# Mutating a minibinder against a HicB family protein

The binder covers a mixed surface on a HicB family protein from Schleiferilactobacillus harbinensis. Beta strands present leucine and aromatic side chains beside a glutamate, a neighbouring helical stretch adds acidic residues and methionine, and loops supply an arginine and a histidine.

Target sequence: MSDKFIAYPAIFHPTHDARDLYLVKFPDLLHTFTEGYGLADAYLMASDVLAEMNYNQKDLPEPSNPKTFKLENEDFTAVVSANLSAKKRQLRRHVRKNVTIPADLATWAEDADINLSAALAEALAAKHKKMKS

Starting binder, 86 residues: SMERKRLERRLRQILAALLMDASISEEDKERLSEVVEKLYEGEEISEDDFEFLRDFVDYASEALKDYMEEYQEVIKEAEELIEELQ

In silico complex, binder last:
């Protein structure tokens, strides 16, 4: 239940071209920038890149006060949030493994509509966490 | 391929960041924006597009090396992405 969420101010730069291109950067976070076509798309892309570039960072800087940013032309700031735990789950690679389980548990799991792959991944994650303690 | 899509997305992000640089001519910005849009839409970019990108990134590497330290690593990443996608 305790997903990790972050929020950082971003600078949005409207280009006013025919496709309504917005350029987005996060002054507090190196290498974190993106673009979108239309304001709504730009917000979604900003949240995506915020998570994609930062989900595996151990130390993140304190978010700045956006009032300290130097804005050019028609730039504006907005605070963008992201779920780092969800991004980490999205990017996790899966491999196929053949396993054997007791027949009574297999029958029960089928009757209970249990997703075996999900159950196995959860059990391994729990064991991995316990072994790190 | 999904790996190619991931590489194209990152290249698009880097090029978009470079579009914010005031030292780039309006002509180059217009040409660059066309390539960024192609990458966003998933359109195939041409050999002429790759030639422009290589020339532009070489220019950006020289023009920005003293002023934009945060871009130096990103520009190197763009060079690698262009070579791999070409």
């Amino acid at each position: 239940m305790s997903d990790k969420f972050i929020a950082y101010p971003a600078i949005f730069h409207p280009t006013h071209d025919a496709r309504d291109l917005y350029l987005v950067k996060f002054p507090d976070l190196l290498h974190t920038f993106t673009e979108g076509y239309g304001l709504a798309d730009a917000y979604l892309m900003a949240s995506d890149v915020l998570a994609e570039m930062n989900y595996n960072q151990k130390d993140l800087p304190e978010p700045s006060n956006p009032k300290t940013f130097k804005l050019e032309n028609e730039d504006f700031t907005a605070v963008v949030s992201a779920n780092l735990s969800a991004k980490k789950r999205q990017l996790r690679r899966h491999v196929r493994k053949n396993v054997t389980i007791p027949a009574d548990l297999a029958t029960w799991a089928e009757d209970a509509d249990i997703n075996l792959s999900a159950a196995l991944a959860e059990a391994l994650a729990a064991k991995h966490k316990k072994m790190k303690s | 391929s999904m790996e190619r899509k991931r590489l194209e997305r990152r290249l698009r992000q880097i090029l978009a960041a470079l579009l914010m640089d005031a030292s780039i001519s309006e002509e180059d910005k217009e040409r660059l924006s066309e390539v960024v849009e192609k990458l966003y839409e998933g359109e195939e970019i041409s050999e002429d597009d790759f030639e422009f990108l290589r020339d532009f990134v070489d220019y950006a590497s020289e023009a920005l090396k003293d002023y934009m330290e945060e871009y130096q690593e990103v520009i190197k990443e763009a060079e690698e992405l262009i070579e791999e996608l070409q």

All structures and binding effects here come from a model's predictions, not from measurements at the bench.

At the start, binder helix 1 lies across the target's strands. Its Arg12 and Ala16 meet target Glu35, Gln13 and Ala17 meet target Phe33, and Leu19 and Met20 cover target Leu23. Binder helix 2 reaches target Arg19 and Tyr37, while helix 4 touches target His31 and Phe33. Each round mutates the best design so far, called the parent, and is judged against it.

## Round 1: R10Q/M20I

With R10Q/M20I, predicted binding is much weaker. In the parent, binder Arg10 hydrogen-bonds to the backbone of target His31 and leans on Met53, while binder Met20 spans target Leu23, Val24 and Lys25. The variant cannot be placed reliably. Both replacements shorten the side chain's reach, but their effects cannot be separated, and neither is kept.

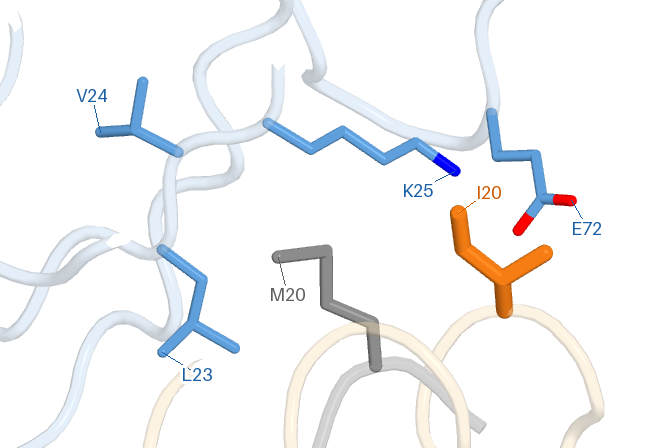
M20I near target Leu23, Val24 and Lys25, with the old side chain gray, the new one orange and target residues blue. The close-ups each come from a single predicted structure, whose polar contacts are dashed; the discussion ignores those that don't recur across predictions.

## Round 2: I14L

I14L weakens predicted binding. Binder Ile14, in helix 1, only grazes target Phe33, yet the leucine variant has no dependable docking position. So slight a contact does not explain the loss, though the altered branching may disturb the binder's own packing. Ile14 stays.

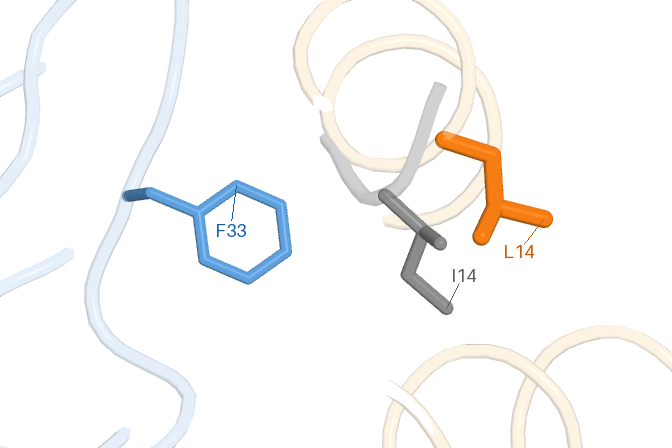
I14L beside target Phe33.

## Round 3: A16L

Predicted binding is weaker for A16L. Binder Ala16 rests against target Glu35, and leucine keeps that contact while also reaching target Leu23. Despite some gains nearby, binder Leu19 loses target Leu23, binder Tyr40 loses its hydrogen bond to target Asp41, and binder Glu73 no longer presses against target His31. The added bulk probably unsettles the fit, and the parent is retained.

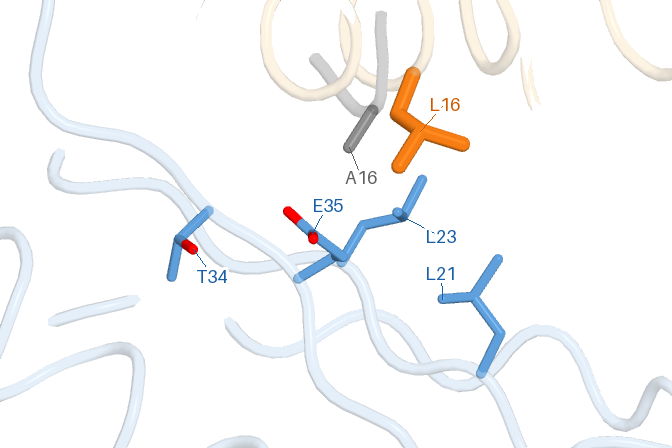
A16L with target Leu21, Leu23, Thr34 and Glu35.

## Round 4: A16R/Y40F

The pair A16R/Y40F gives weaker predicted binding. Binder Arg16 gains a salt bridge to target Glu35, a hydrogen bond to Tyr37 and contact with Leu23. In helix 2, binder Phe40 touches target Arg19 and Tyr37 but lacks the hydroxyl that bonded to Asp41. Binder Leu19 again loses target Leu23, which suggests crowding at position 16, although either mutation could be responsible. Both are dropped.

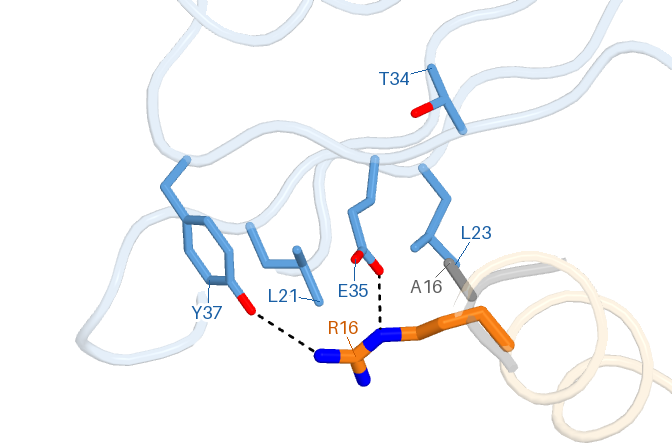
A16R among target Leu23, Glu35 and Tyr37.

## Round 5: Q13F

Q13F makes predicted binding far weaker. Binder Gln13 sits in the middle of the interface against target Phe33 and Thr34, and with phenylalanine the arrangement of the complex becomes uncertain. An aromatic neighbour does not guarantee room for another ring: this site may need a slimmer, polar side chain. Gln13 remains.

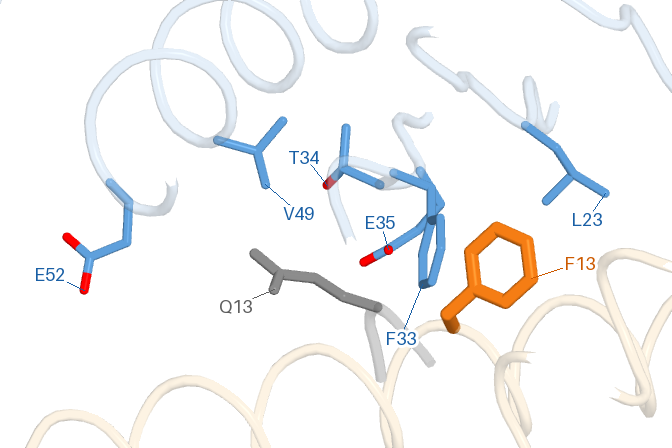
Q13F with target Phe33, Thr34, Val49 and Glu52.

## Round 6: E70M

For E70M, predicted binding is much weaker. Binder Glu70, in helix 4, has no persistent target contact in the parent, and the methionine variant finds no reliable placement. The contacts offer no explanation, and the mutation is discarded.

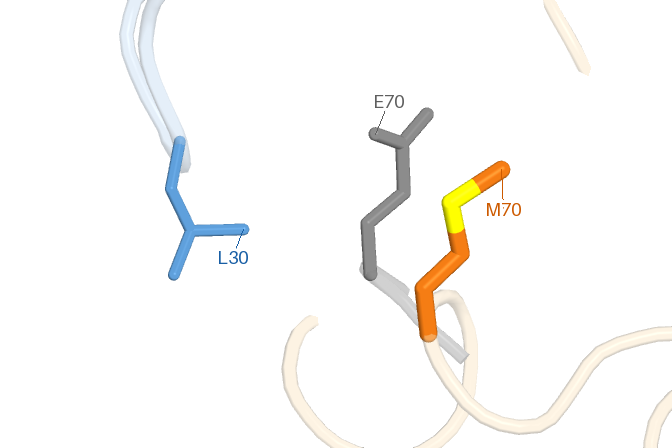
E70M near target Leu30.

## Round 7: A17I/A63F

Together, A17I/A63F weaken predicted binding sharply. Binder Ala17 lies against target Phe33, whereas binder Ala63, in helix 3, makes no lasting contact with the target. The variant yields no trustworthy complex. Isoleucine could crowd the interface, or phenylalanine could strain the binder's fold, and this pair cannot distinguish the two. Both alanines stay.

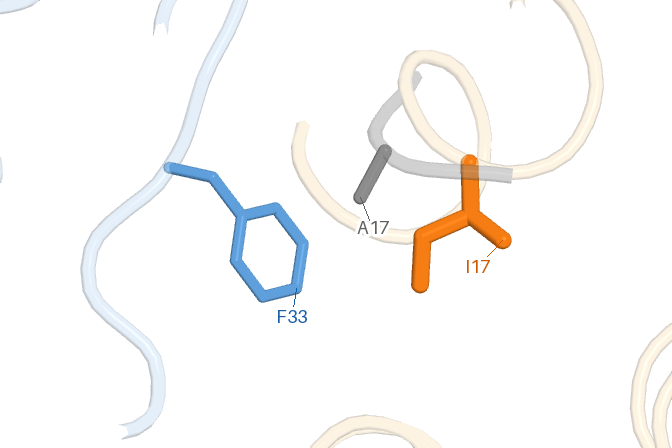
A17I beside target Phe33.

## Round 8: E70L

Predicted binding is far weaker with E70L. No steady target contact of binder Glu70 accounts for this, and the variant's position is again unresolved. Since methionine and leucine fare alike, the glutamate's charge or polarity may matter to the binder itself. The parent is unchanged.

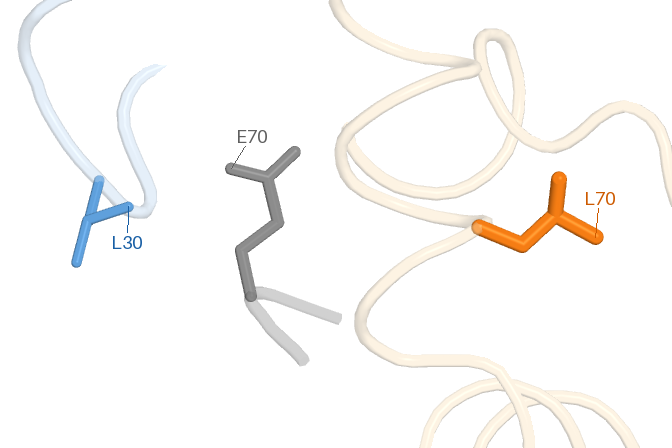
E70L near target Leu30.

## Round 9: R9E

R9E leads to much weaker predicted binding. Binder Arg9, in helix 1, forms a salt bridge with target Glu52. The variant cannot be docked with confidence, but a plausible reading is that reversing the charge turns attraction to this acidic helix into repulsion. Arg9 is retained.

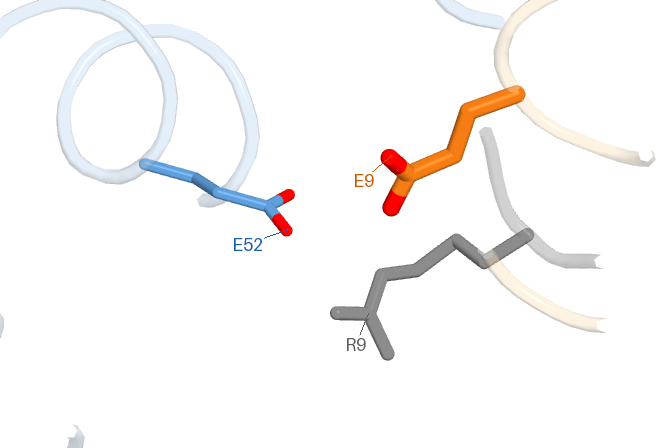
R9E with target Glu52.

## Round 10: R10N

With R10N, predicted binding weakens greatly. Binder Arg10 reaches the target's His31 backbone and Met53, while the asparagine variant gives no clear geometry to inspect. As with glutamine in round 1, a shorter neutral amide probably cannot replace arginine's reach and charge. Here the loss belongs to position 10 alone, and arginine stays.

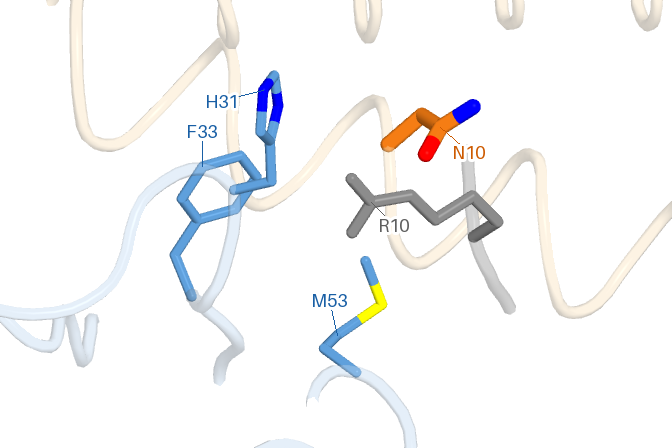
R10N near target His31, Phe33 and Met53.

## Round 11: R9Y/E73L

R9Y/E73L has weaker predicted binding than the parent. Tyrosine cannot reproduce binder Arg9's salt bridge to target Glu52, and a leucine side chain cannot hydrogen-bond to target His31 in place of binder Glu73. Either loss may matter, but the modelled complex is too uncertain to show new contacts. Neither mutation goes forward.

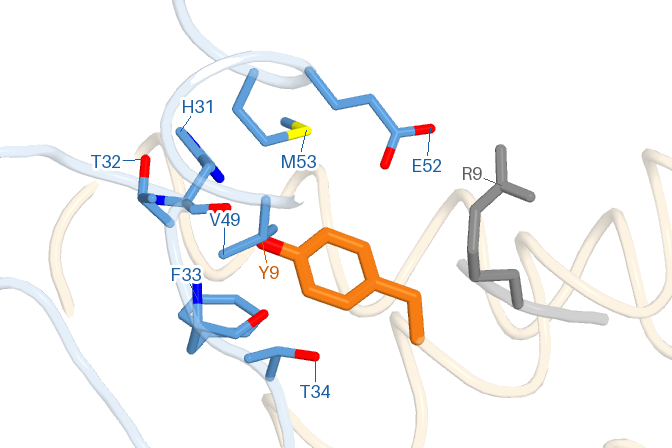
R9Y with target Phe33, Val49, Glu52 and Met53.

## Round 12: E37D/E73S

Predicted binding comes out weaker for E37D/E73S. In helix 2, binder Asp37 preserves the glutamate's salt bridge and packing with target Arg19. Binder Ser73 still hydrogen-bonds to target His31 but no longer nestles against it. That lost packing, or aspartate's shorter reach, may be the cost. The starting design remains the parent.

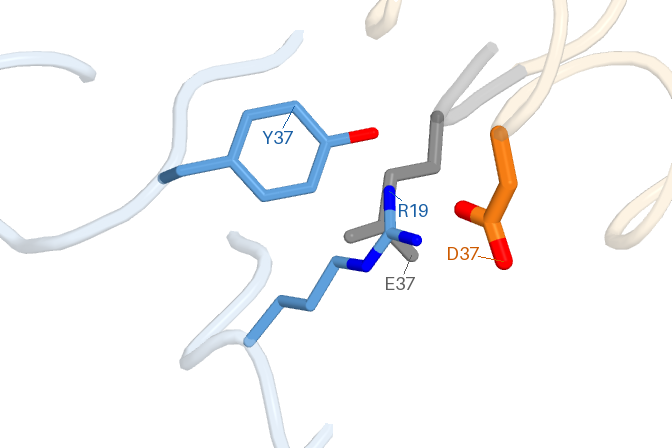
E37D beside target Arg19 and Tyr37.

## Round 13: L15R

L15R makes predicted binding much stronger. Binder Leu15, in helix 1, has no regular partner on the target, whereas arginine forms a salt bridge with target Glu35 and a hydrogen bond with Tyr37.

The binder also shifts on the surface. Its Arg10 leaves target His31 and Met53 and takes over the Glu52 salt bridge from binder Arg9, which now rests on target Met45. Binder Arg12 gains a hydrogen bond to the backbone of target Glu35. The benefit may come as much from this reseating as from the new side chain's own contacts. The variant becomes the parent.

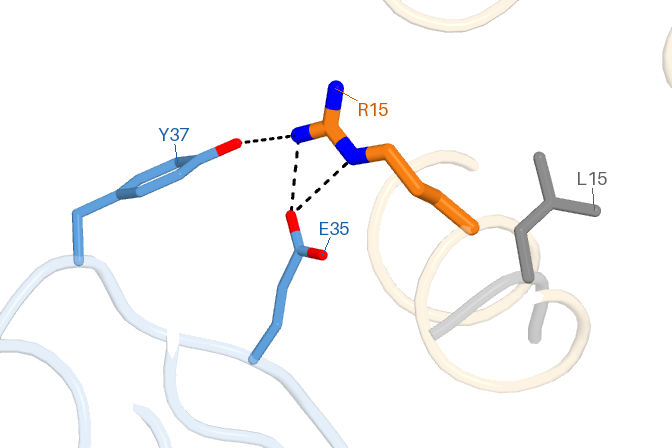
L15R with target Glu35 and Tyr37.

## Round 14: V74I

For V74I, predicted binding is weaker. In the current parent, binder Val74 in helix 4 touches target Phe33. Isoleucine adds contact with target His31, and binder Arg9 regains its salt bridge to target Glu52. These gains do not explain the result, which shows why added contacts alone are a poor guide. The parent keeps valine.

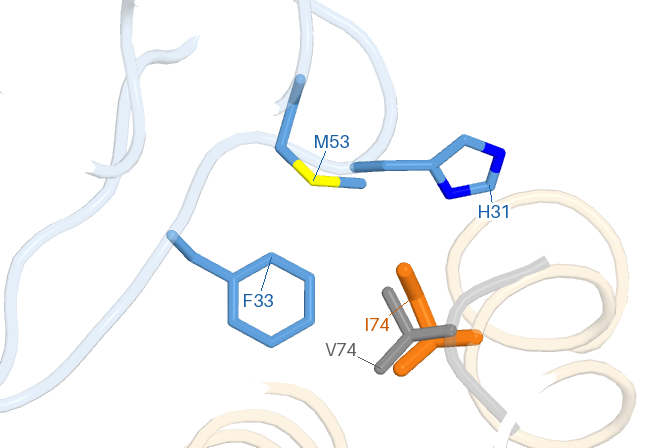
V74I near target His31, Phe33 and Met53.

## Round 15: K5Y/V74I

Predicted binding is stronger with K5Y/V74I. Binder Lys5, early in helix 1, only brushes target Gln90. Tyrosine hydrogen-bonds to target Asp48 and Lys87 and lies against Glu52 and Leu91, so its ring and hydroxyl suit this partly polar patch. Binder Ile74 contacts target Phe33, as valine does. Elsewhere, binder Ser33 gains a hydrogen bond to target Tyr37, while binder Met20 loses target Leu23.

Because V74I alone weakens predicted binding, the comparison credits the gain to K5Y. Both mutations pass into the new parent.

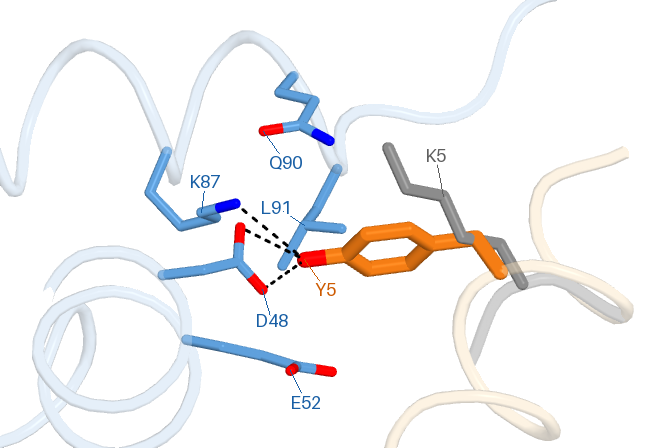
K5Y among target Asp48, Glu52, Lys87, Gln90 and Leu91.

## Round 16: R15E

R15E strengthens predicted binding. Binder position 15 gives up its salt bridge to target Glu35 and its hydrogen bond to Tyr37, and pairs with target Arg19 instead. It still touches target Glu35, now bringing like charges close together.

Other contacts form between binder Met2 and target Gln90, binder Tyr5 and target Asp48, and binder Ala16 and target Phe33. Binder Lys29 loses a salt bridge to target Asp17, and binder Ser33 its hydrogen bond to target Tyr37. Since both arginine and glutamate serve here, the position appears to reward a charged side chain that can reach one of the oppositely charged target residues nearby. Glu15 is carried forward.

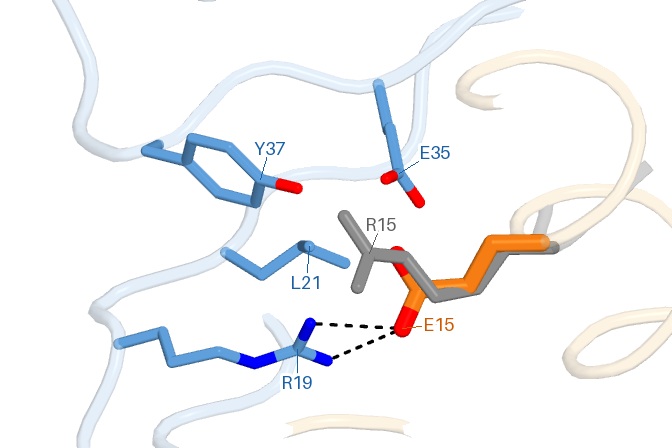
R15E with target Arg19, Leu21, Glu35 and Tyr37.

## Round 17: L19V

With L19V, predicted binding is far weaker. Binder Leu19 makes a hydrophobic contact with target Leu23, and the valine variant has no well-defined place on the target. Valine may be too short to bridge the gap, and its beta branching is also less suited to a helix. Leu19 stays.

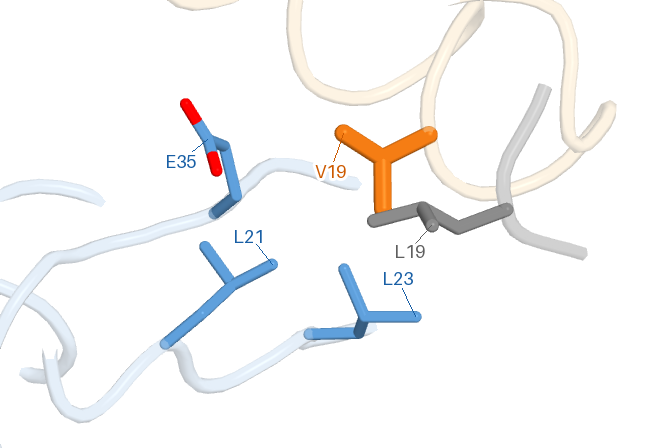
L19V near target Leu21, Leu23 and Glu35.

## Round 18: A16K

A16K gives much weaker predicted binding. Binder Ala16 now sits against target Phe33, and the lysine variant cannot be positioned with any certainty. Taken with the leucine and arginine variants, this suggests that the site has little room for a large side chain, charged or not. The mutation is rejected.

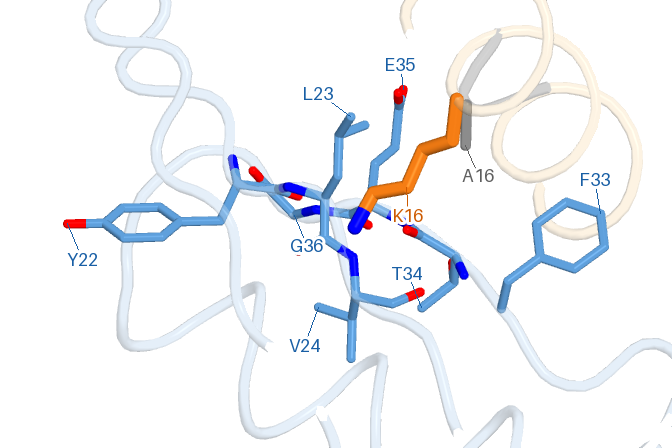
A16K with target Leu23, Phe33, Thr34 and Glu35.

## The resulting design: K5Y/L15E/V74I

The best design overall is the one from round 16. Its predicted binding is much stronger than that of the start, and its interface is modelled with confidence.

Final binder: SMERYRLERRLRQIEAALLMDASISEEDKERLSEVVEKLYEGEEISEDDFEFLRDFVDYASEALKDYMEEYQEIIKEAEELIEELQ

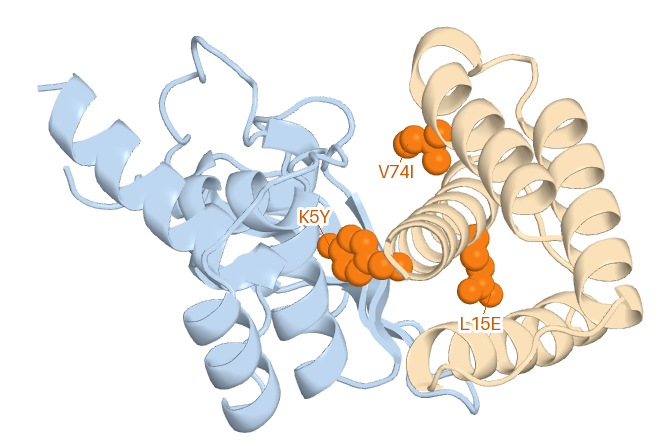
The whole final complex, with the target pale blue, the binder pale orange and the side chains changed by K5Y/L15E/V74I as orange spheres.

## What this target wants from a binder

The predictions favor an interface carried mainly by helix 1, with long, positive side chains facing the target's acidic helix. In the final model, binder Arg9, Arg10 and Arg12 pair with target Asp48, Glu52 and Asp41, respectively. Tyrosine at binder position 5 extends the interface to target Lys87 and Leu91. Position 15 does best with a charged residue, and glutamate paired with target Arg19 is preferred to arginine paired with target Glu35.

Over the strands, the predictions favor a close fit. Binder Gln13 hydrogen-bonds to the target backbone at His31 and Phe33, a small alanine suits position 16, and a full-length leucine at 19 covers target Leu23. Binder Met20, Tyr71 and Ile74 add hydrophobic contact around target Phe33, although isoleucine at 74 shows no advantage of its own over valine.

The changes to avoid, by these predictions, are added bulk at binder positions 13 and 16, a negative charge at 9, and shorter side chains at 10 and 19. Ile14 and Glu70 are also best left in place, even though their target contacts do not reveal why.